A lone tyrosine, set in a loop beside an isoleucine and a proline, marked the binding site on the ESR16 protein of Opiinae. Next to it lay a largely hydrophobic stretch of strand and loop. All structures and changes in binding described here came from computation, and none from experiment.

Target sequence: MFGKTTLVFTTVLCLIALGDSTDVKQCANGGGNTIKSTVITECDEPPCELKRGTRVEIEQKFVPDRDVKSLKTSVHATILGLPLPFVGVDGSDACNHVYDAQGNVAGCPLKAGTEYHYKNGFPVRKIYPKVSLDVYWALVEDGNPITCFEVPSKIID

Starting binder sequence: NDDIFEFFKELIEEYPNEELQKLAIAFWFFYAQIRAFNNDDDDDDDDDDDDDDDYRELKRRIKSYFRYFERKFPNYLSEDEMEFFRKSIRELL

In silico complex, binder last:
Amino acid sequence: MFGKTTLVFTTVLCLIALGDSTDVKQCANGGGNTIKSTVITECDEPPCELKRGTRVEIEQKFVPDRDVKSLKTSVHATILGLPLPFVGVDGSDACNHVYDAQGNVAGCPLKAGTEYHYKNGFPVRKIYPKVSLDVYWALVEDGNPITCFEVPSKIID
Amino acid sequence: NDDIFEFFKELIEEYPNEELQKLAIAFWFFYAQIRAFNNDDDDDDDDDDDDDDDYRELKRRIKSYFRYFERKFPNYLSEDEMEFFRKSIRELL
């Protein structure tokens, strides 16, 4: 007679309590303190595998430390110490990609101390090289970071 | 039309010098982004001049890197390979 089934289910509950946050790095120039969580497509532990011909999605919860009137992306990759811009992703308006905590479109302006959700992504083009890189992703107002993170990544097939 | 990307791959794999590997990777990313921009005109309202400025800078950088490559590594490529590379850059721009 097997009488041990109840204890096995307790360990499964511990796994459910963990969020799906990506383990990203803080930027040296600030903007990390506003971030509550970052989730990148199929990435728990870096390096994040970025499949060519797909779009990689980012979902980020943040609380601005000041009122924000405008918001743009600042995005680049660093490969062997070379910062290479992603034109078309970098410098894009971000206000239309910001939602309130209830999931409604917030847009700018943003209030200091209020939680917002940023949702966007970038294409990984089929013609990109299969290399390791550090992805830098910031949301900036007039060049000043509101959010910023870095994540080791690898372009794959 | 992917001959240029195979060319960049060969530069990365066959050259033992880290500086040439960095240059080849930079050429690849600049070339890929400029080519994608040139071919992605389904949205014909190029009325946002900010993208044009960033794009012009990317074109300037690939030209500058190409001149540096010609000066620093003048005998690395055969004349046919160098002409292929030069023509590929000119047609991109």

The 93-residue minibinder faced the site mainly with its second helix. Each design was made from the best so far, called the reference, and compared with it. Residues mentioned with numbers up to 65 belong to the binder, and those from 77 upward to the target.

## Design 1

K22Y+F29R was predicted to bind far worse, and no reliable pose emerged. K22 had hydrogen-bonded to the backbone of target L80, while F29 had lain among I79, L84, F86, Y128, P129 and V131. Placing a charge in that hydrophobic patch was the likelier problem, although the substitutions were not separated.

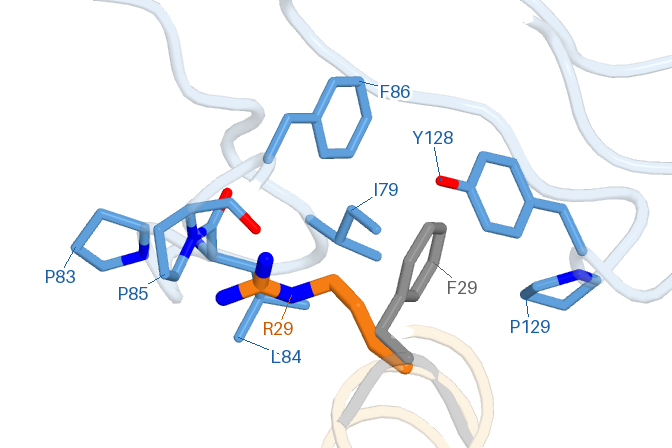
F29R laid onto the earlier pose near I79, L84, F86 and Y128, with the old side chain gray, the new one orange and target residues blue. Here and below, any dashes link polar atoms that lie close in one sampled model; the description keeps to bonds found in a majority of the models.

## Design 2

With A32Y+Q33M, the modelled interaction got much weaker and its geometry became uncertain. A32 had sat against target I127 and Y128, where a tyrosine may not have fitted. Methionine also lacked the amide with which Q33 could hydrogen-bond to the backbone of P85 and V87.

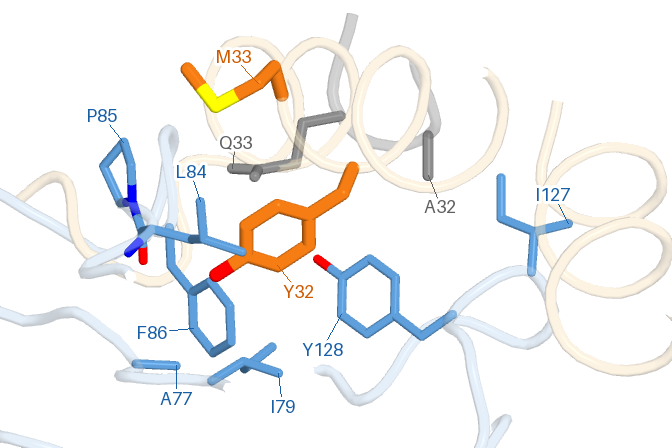
A32Y+Q33M laid onto the earlier pose, with target P85, F86, I127 and Y128.

## Design 3

F29L+L58V reduced predicted binding. L29 still touched target I79, L84, Y128 and P129 but no longer reached F86 or V131. V58 kept the contact with V87, and binder R61 gained a hydrogen bond to the P83 backbone. The loss suggested that leucine underfilled the space left by the ring.

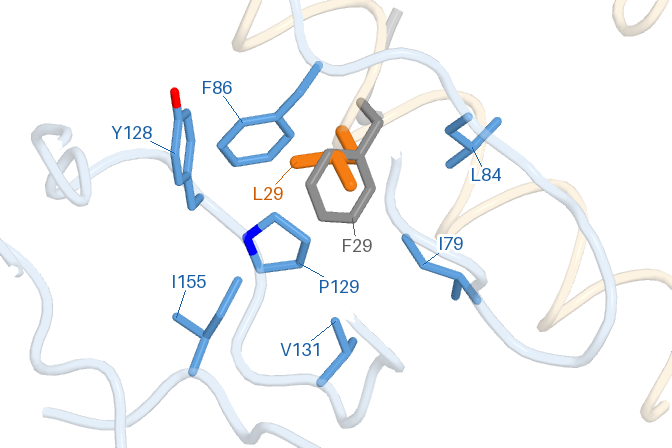
F29L among target I79, L84, F86, Y128, P129 and V131.

## Design 4

W28R+L58V was far inferior by the score and could not be placed with confidence. W28 had rested on target Y128 and P129 while hydrogen-bonding to the I127 backbone. Arginine could donate such a bond but lacked the broad, rigid ring. L58V may also have contributed.

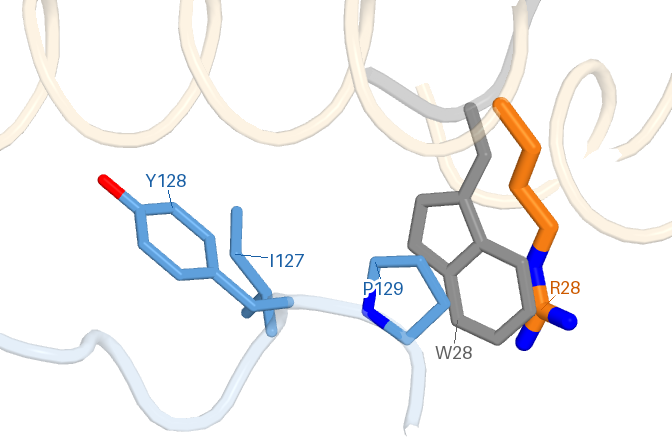
W28R beside target I127, Y128 and P129.

## Design 5

For I25V+A32P, predicted binding fell sharply, leaving no dependable pose. Valine shortened the side chain that had touched target I79. Proline, which cannot donate a backbone hydrogen bond, probably distorted the second helix where A32 had met I127 and Y128.

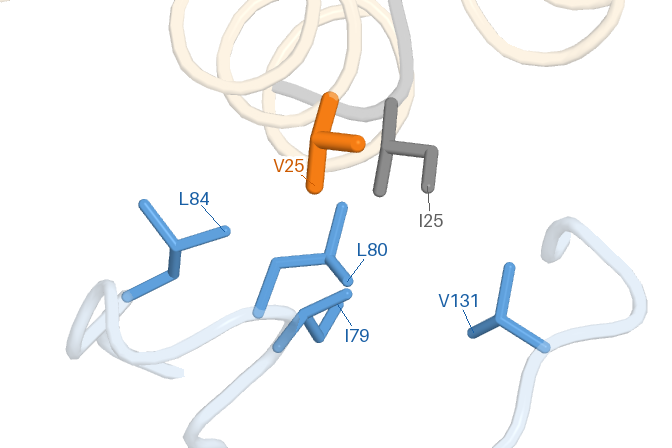
I25V near target I79, L80, L84 and V131.

## Design 6

K22E was predicted to bind worse, with an uncertain pose. Lysine had lain along target L80 and L82 and hydrogen-bonded to the L80 backbone. A carboxylate could not donate that bond, and its negative charge was plausibly unwelcome beside backbone oxygens and leucines.

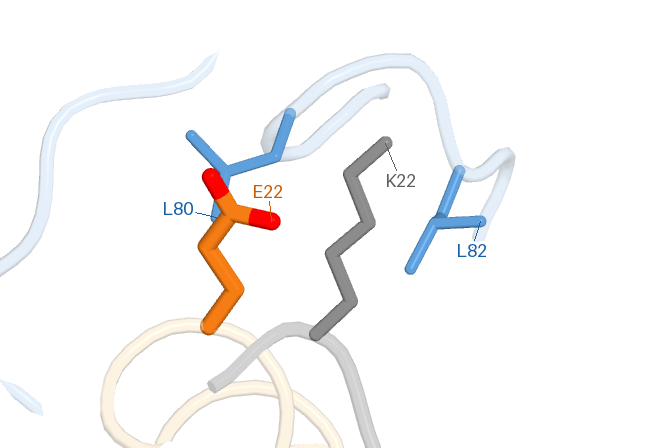
K22E next to target L80 and L82.

## Design 7

A32R+A36L made the modelled interaction much weaker, and no binding mode was clear. The alanines had let the helix approach the target closely, A32 at I127 and Y128, and A36 at R125. Longer side chains may have forced it away, and R32 would have brought a positive charge near R125.

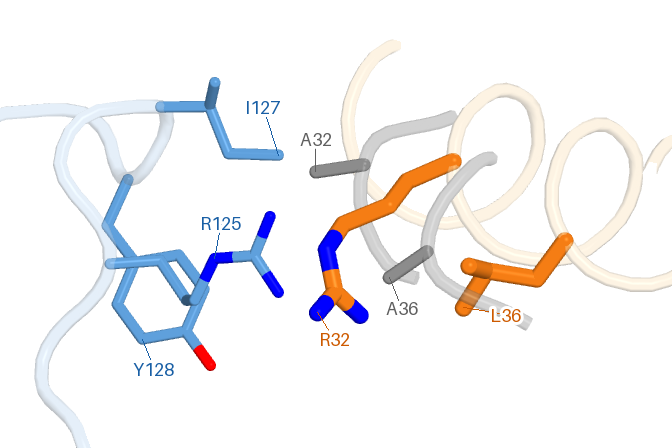
A32R+A36L facing target R125, I127 and Y128.

## Design 8

K22Q left predicted binding essentially unchanged, and the reference stayed. Glutamine kept the packing and backbone hydrogen bond at target L80, though it lost L82. Set against K22E, this suggested that the position did not need a positive charge but tolerated a negative one poorly.

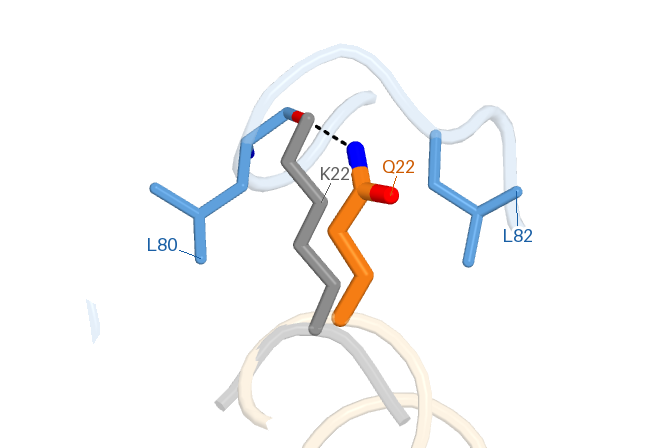
K22Q alongside target L80 and L82.

## Design 9

W28Y was inferior by the score and yielded no trustworthy pose. Tyrosine was still aromatic, but it was smaller and carried its hydrogen-bond donor in a different place. It probably could not both reach the backbone of target I127 and cover Y128 and P129 as tryptophan had.

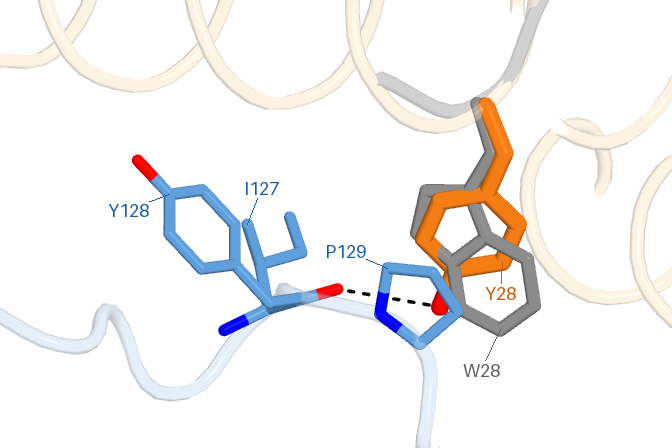
W28Y with target I127, Y128 and P129.

## Design 10

I25Y improved predicted binding and became the reference. Isoleucine had touched only target I79, whereas tyrosine also reached L80, P129 and V131. Binder F29 gave up its contact with P129, but the new ring spanned both segments of the site, which likely explained the gain.

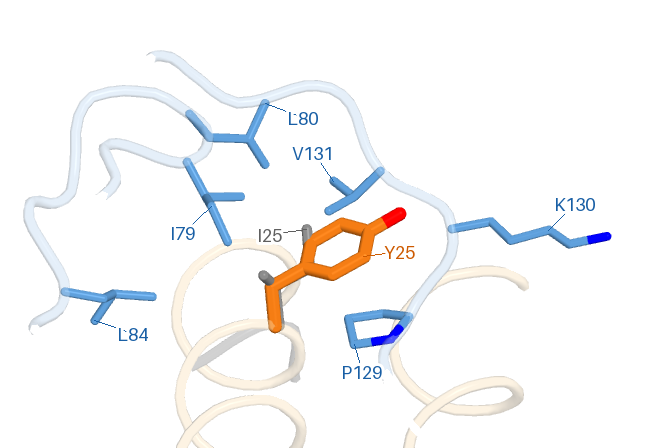
I25Y among target I79, L80, P129 and V131.

## Design 11

F30L+R35E was superior by the score, and both substitutions were carried forward. L30 lay on target L84 and P85, as F30 had in the reference, while E35 did not hold the contact R35 had made with I127. Binder F29 picked up I79, Y128 and P129 but lost F86, and Y25 lost I79. Leucine may have let its neighbours settle, or reversing the charge near R125 may have helped.

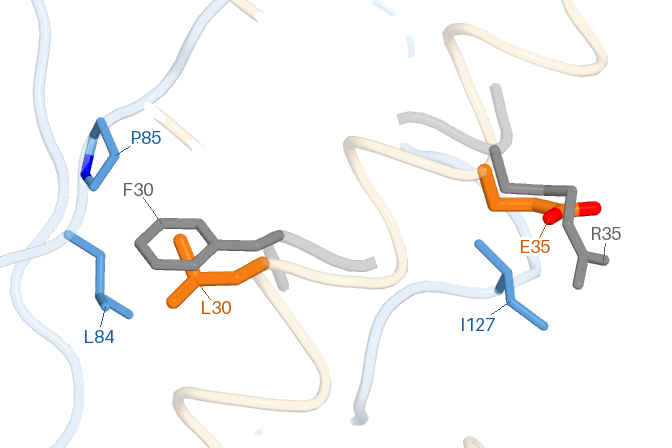
F30L+R35E with target L84, P85 and I127.

## Design 12

F29Y+Y65F was predicted to bind far worse. Y29 hydrogen-bonded to the backbone of target P85 but left Y128 and P129, as though its hydroxyl had drawn the ring aside. On the third helix, F65 kept L84 but lost L82 and the hydrogen bond to the P83 backbone. Either the added or the removed hydroxyl could have been responsible.

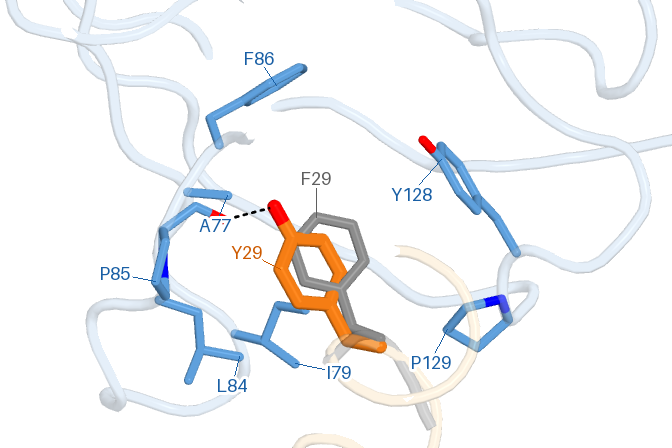
F29Y amid target I79, L84, P85, Y128 and P129.

## Design 13

L30F+A32L greatly reduced predicted binding. The restored F30 touched target L84 but not P85, and L32 still met I127 and Y128. Binder F29 lost Y128, D54 lost a hydrogen bond to the G88 backbone, and the salt bridge to R125 passed from D40 to E35. Extra bulk may have shifted the helix, although Y25 and W28 gained some packing.

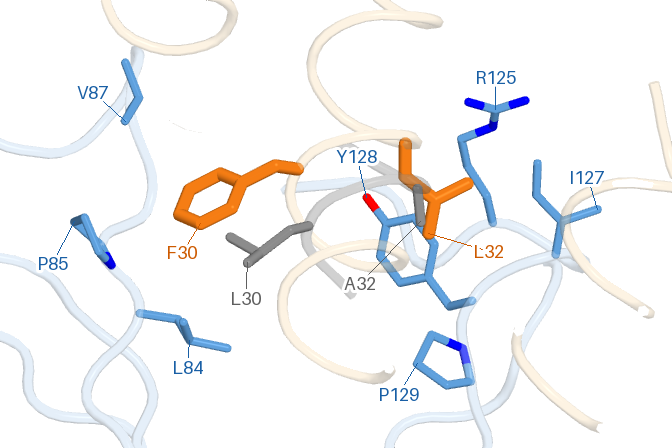
L30F+A32L opposite target L84, P85, I127 and Y128.

## Design 14

K22A+R61F strengthened the modelled interaction and gave the next reference. A22 touched target L80, as K22 had, the lysine's hydrogen bond being already absent. F61 traded arginine's hydrogen bond to the P83 backbone for packing on L84, and kept P85. Binder F29 regained F86, while D40 and D54 lost their bonds to R125 and G88. Added hydrophobic cover seemed to outweigh the polar losses, though neither substitution was tested alone.

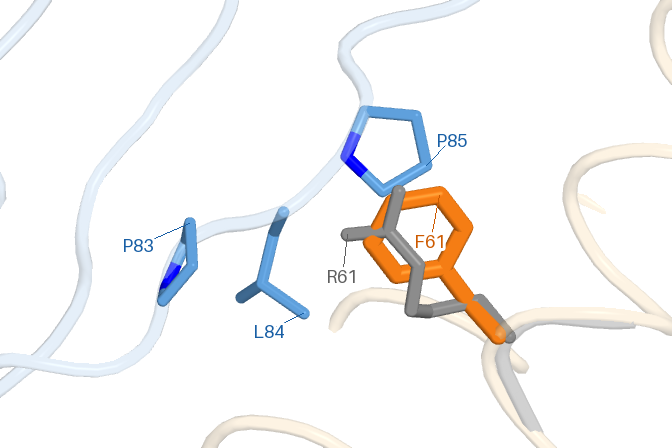
R61F beside target P83, L84 and P85.

## Design 15

W28H was predicted to bind worse. Histidine preserved both the hydrogen bond to the backbone of target I127 and the packing on P129, so the contacts did not explain the drop. Its smaller, more polar ring presumably buried less surface.

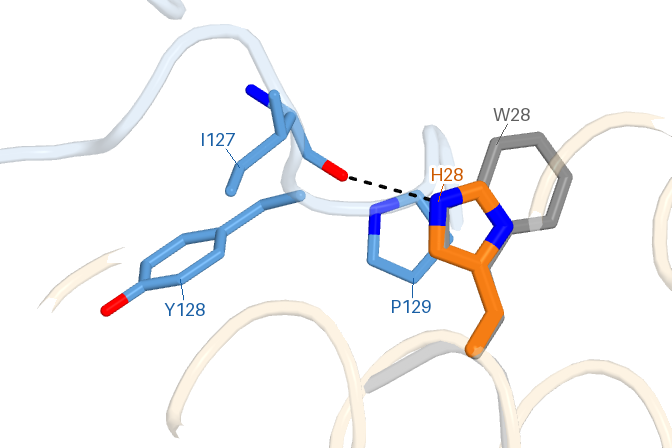
W28H against target I127, Y128 and P129.

## Design 16

F5Y+W28H was inferior by the score. H28 again kept tryptophan's contacts, while Y5, on the first helix, only grazed the target I127 that F5 had packed against. The result resembled W28H alone, so F5Y offered no rescue and no clear further cost.

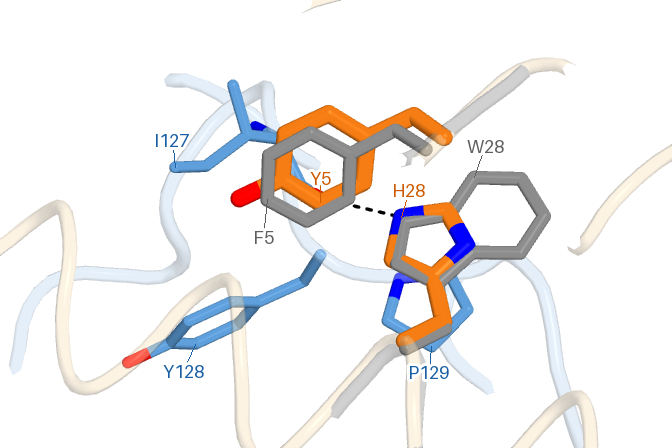
F5Y+W28H around target I127, Y128 and P129.

## Design 17

With A26G+W28H, predicted binding was greatly reduced. H28 behaved as before and binder Q33 gained target Y128, but G26 all but lost alanine's contact with L84. The drop exceeded that of W28H alone, pointing to glycine, which removed a packing methyl group and tends to loosen helices.

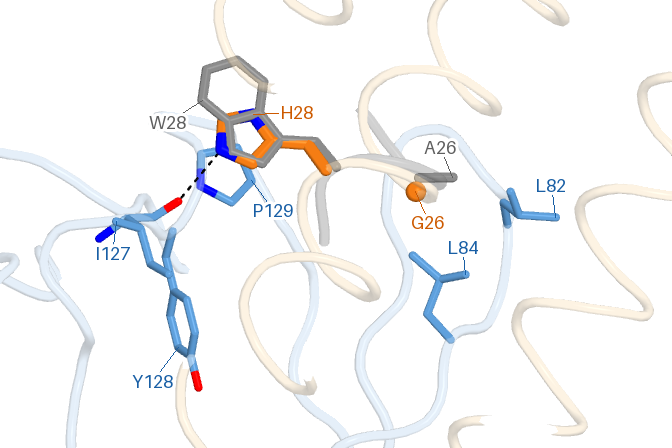
A26G+W28H with target L82, L84, I127 and P129.

## Design 18

L23R+D45I weakened the modelled interaction. R23 stayed on target L82, putting a charged side chain on a hydrophobic one. In the binder's acidic loop, D45 had made no lasting contact, whereas I45 reached G88, P123 and R125. Binder Q33 also gained Y128, but F37 lost V87 and Y65 lost L82. The new packing apparently did not offset the disturbance.

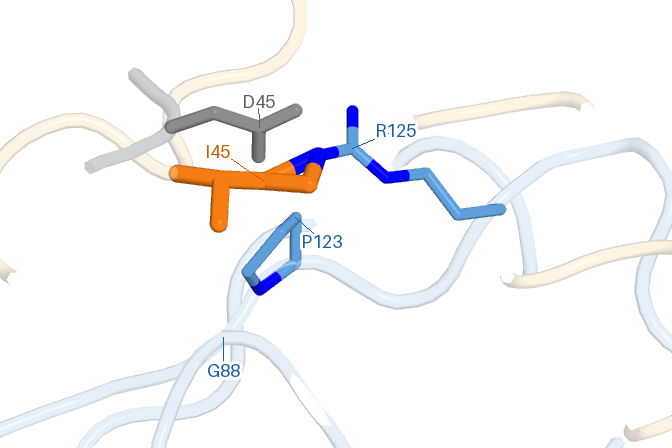
D45I near target G88, P123 and R125.

## The final design

Design 14 was the best overall. It carried K22A+I25Y+F30L+R35E+R61F, had a confidently modelled interface and was predicted to bind far better than the start.

Final binder sequence: NDDIFEFFKELIEEYPNEELQALAYAFWFLYAQIEAFNNDDDDDDDDDDDDDDDYRELKRFIKSYFRYFERKFPNYLSEDEMEFFRKSIRELL

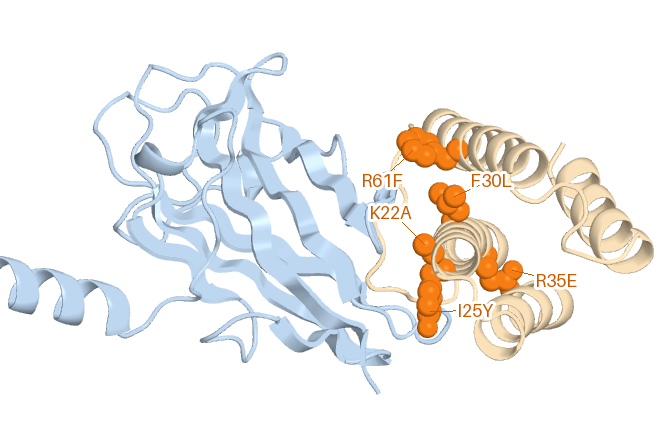
The final complex, with the target pale blue, the binder pale orange and side chains that differ from the start as orange spheres.

## What the target wanted

The predictions favored aromatic side chains at the centre of the second helix: Y25 across target L80, P129 and V131, F29 between the I79–F86 stretch and Y128, and W28 on P129, bonded to the I127 backbone. Single substitutions supported Y25 and W28 most directly. Paired ones suggested keeping alanine at binder positions 26 and 32, and perhaps 36.

Around target L84 and P85, the favored design placed L30 and F61. It retained the backbone hydrogen bonds of Q33 and Y65, and a salt bridge linked binder D42 to R125. Position 22 accepted lysine, glutamine or, alongside R61F, alanine.

The predictions argued against glutamate at 22 and smaller rings at 28. Less directly, they disfavored replacing F29, putting bulk or proline at 32, glycine at 26, and arginine against the target's hydrophobic centre.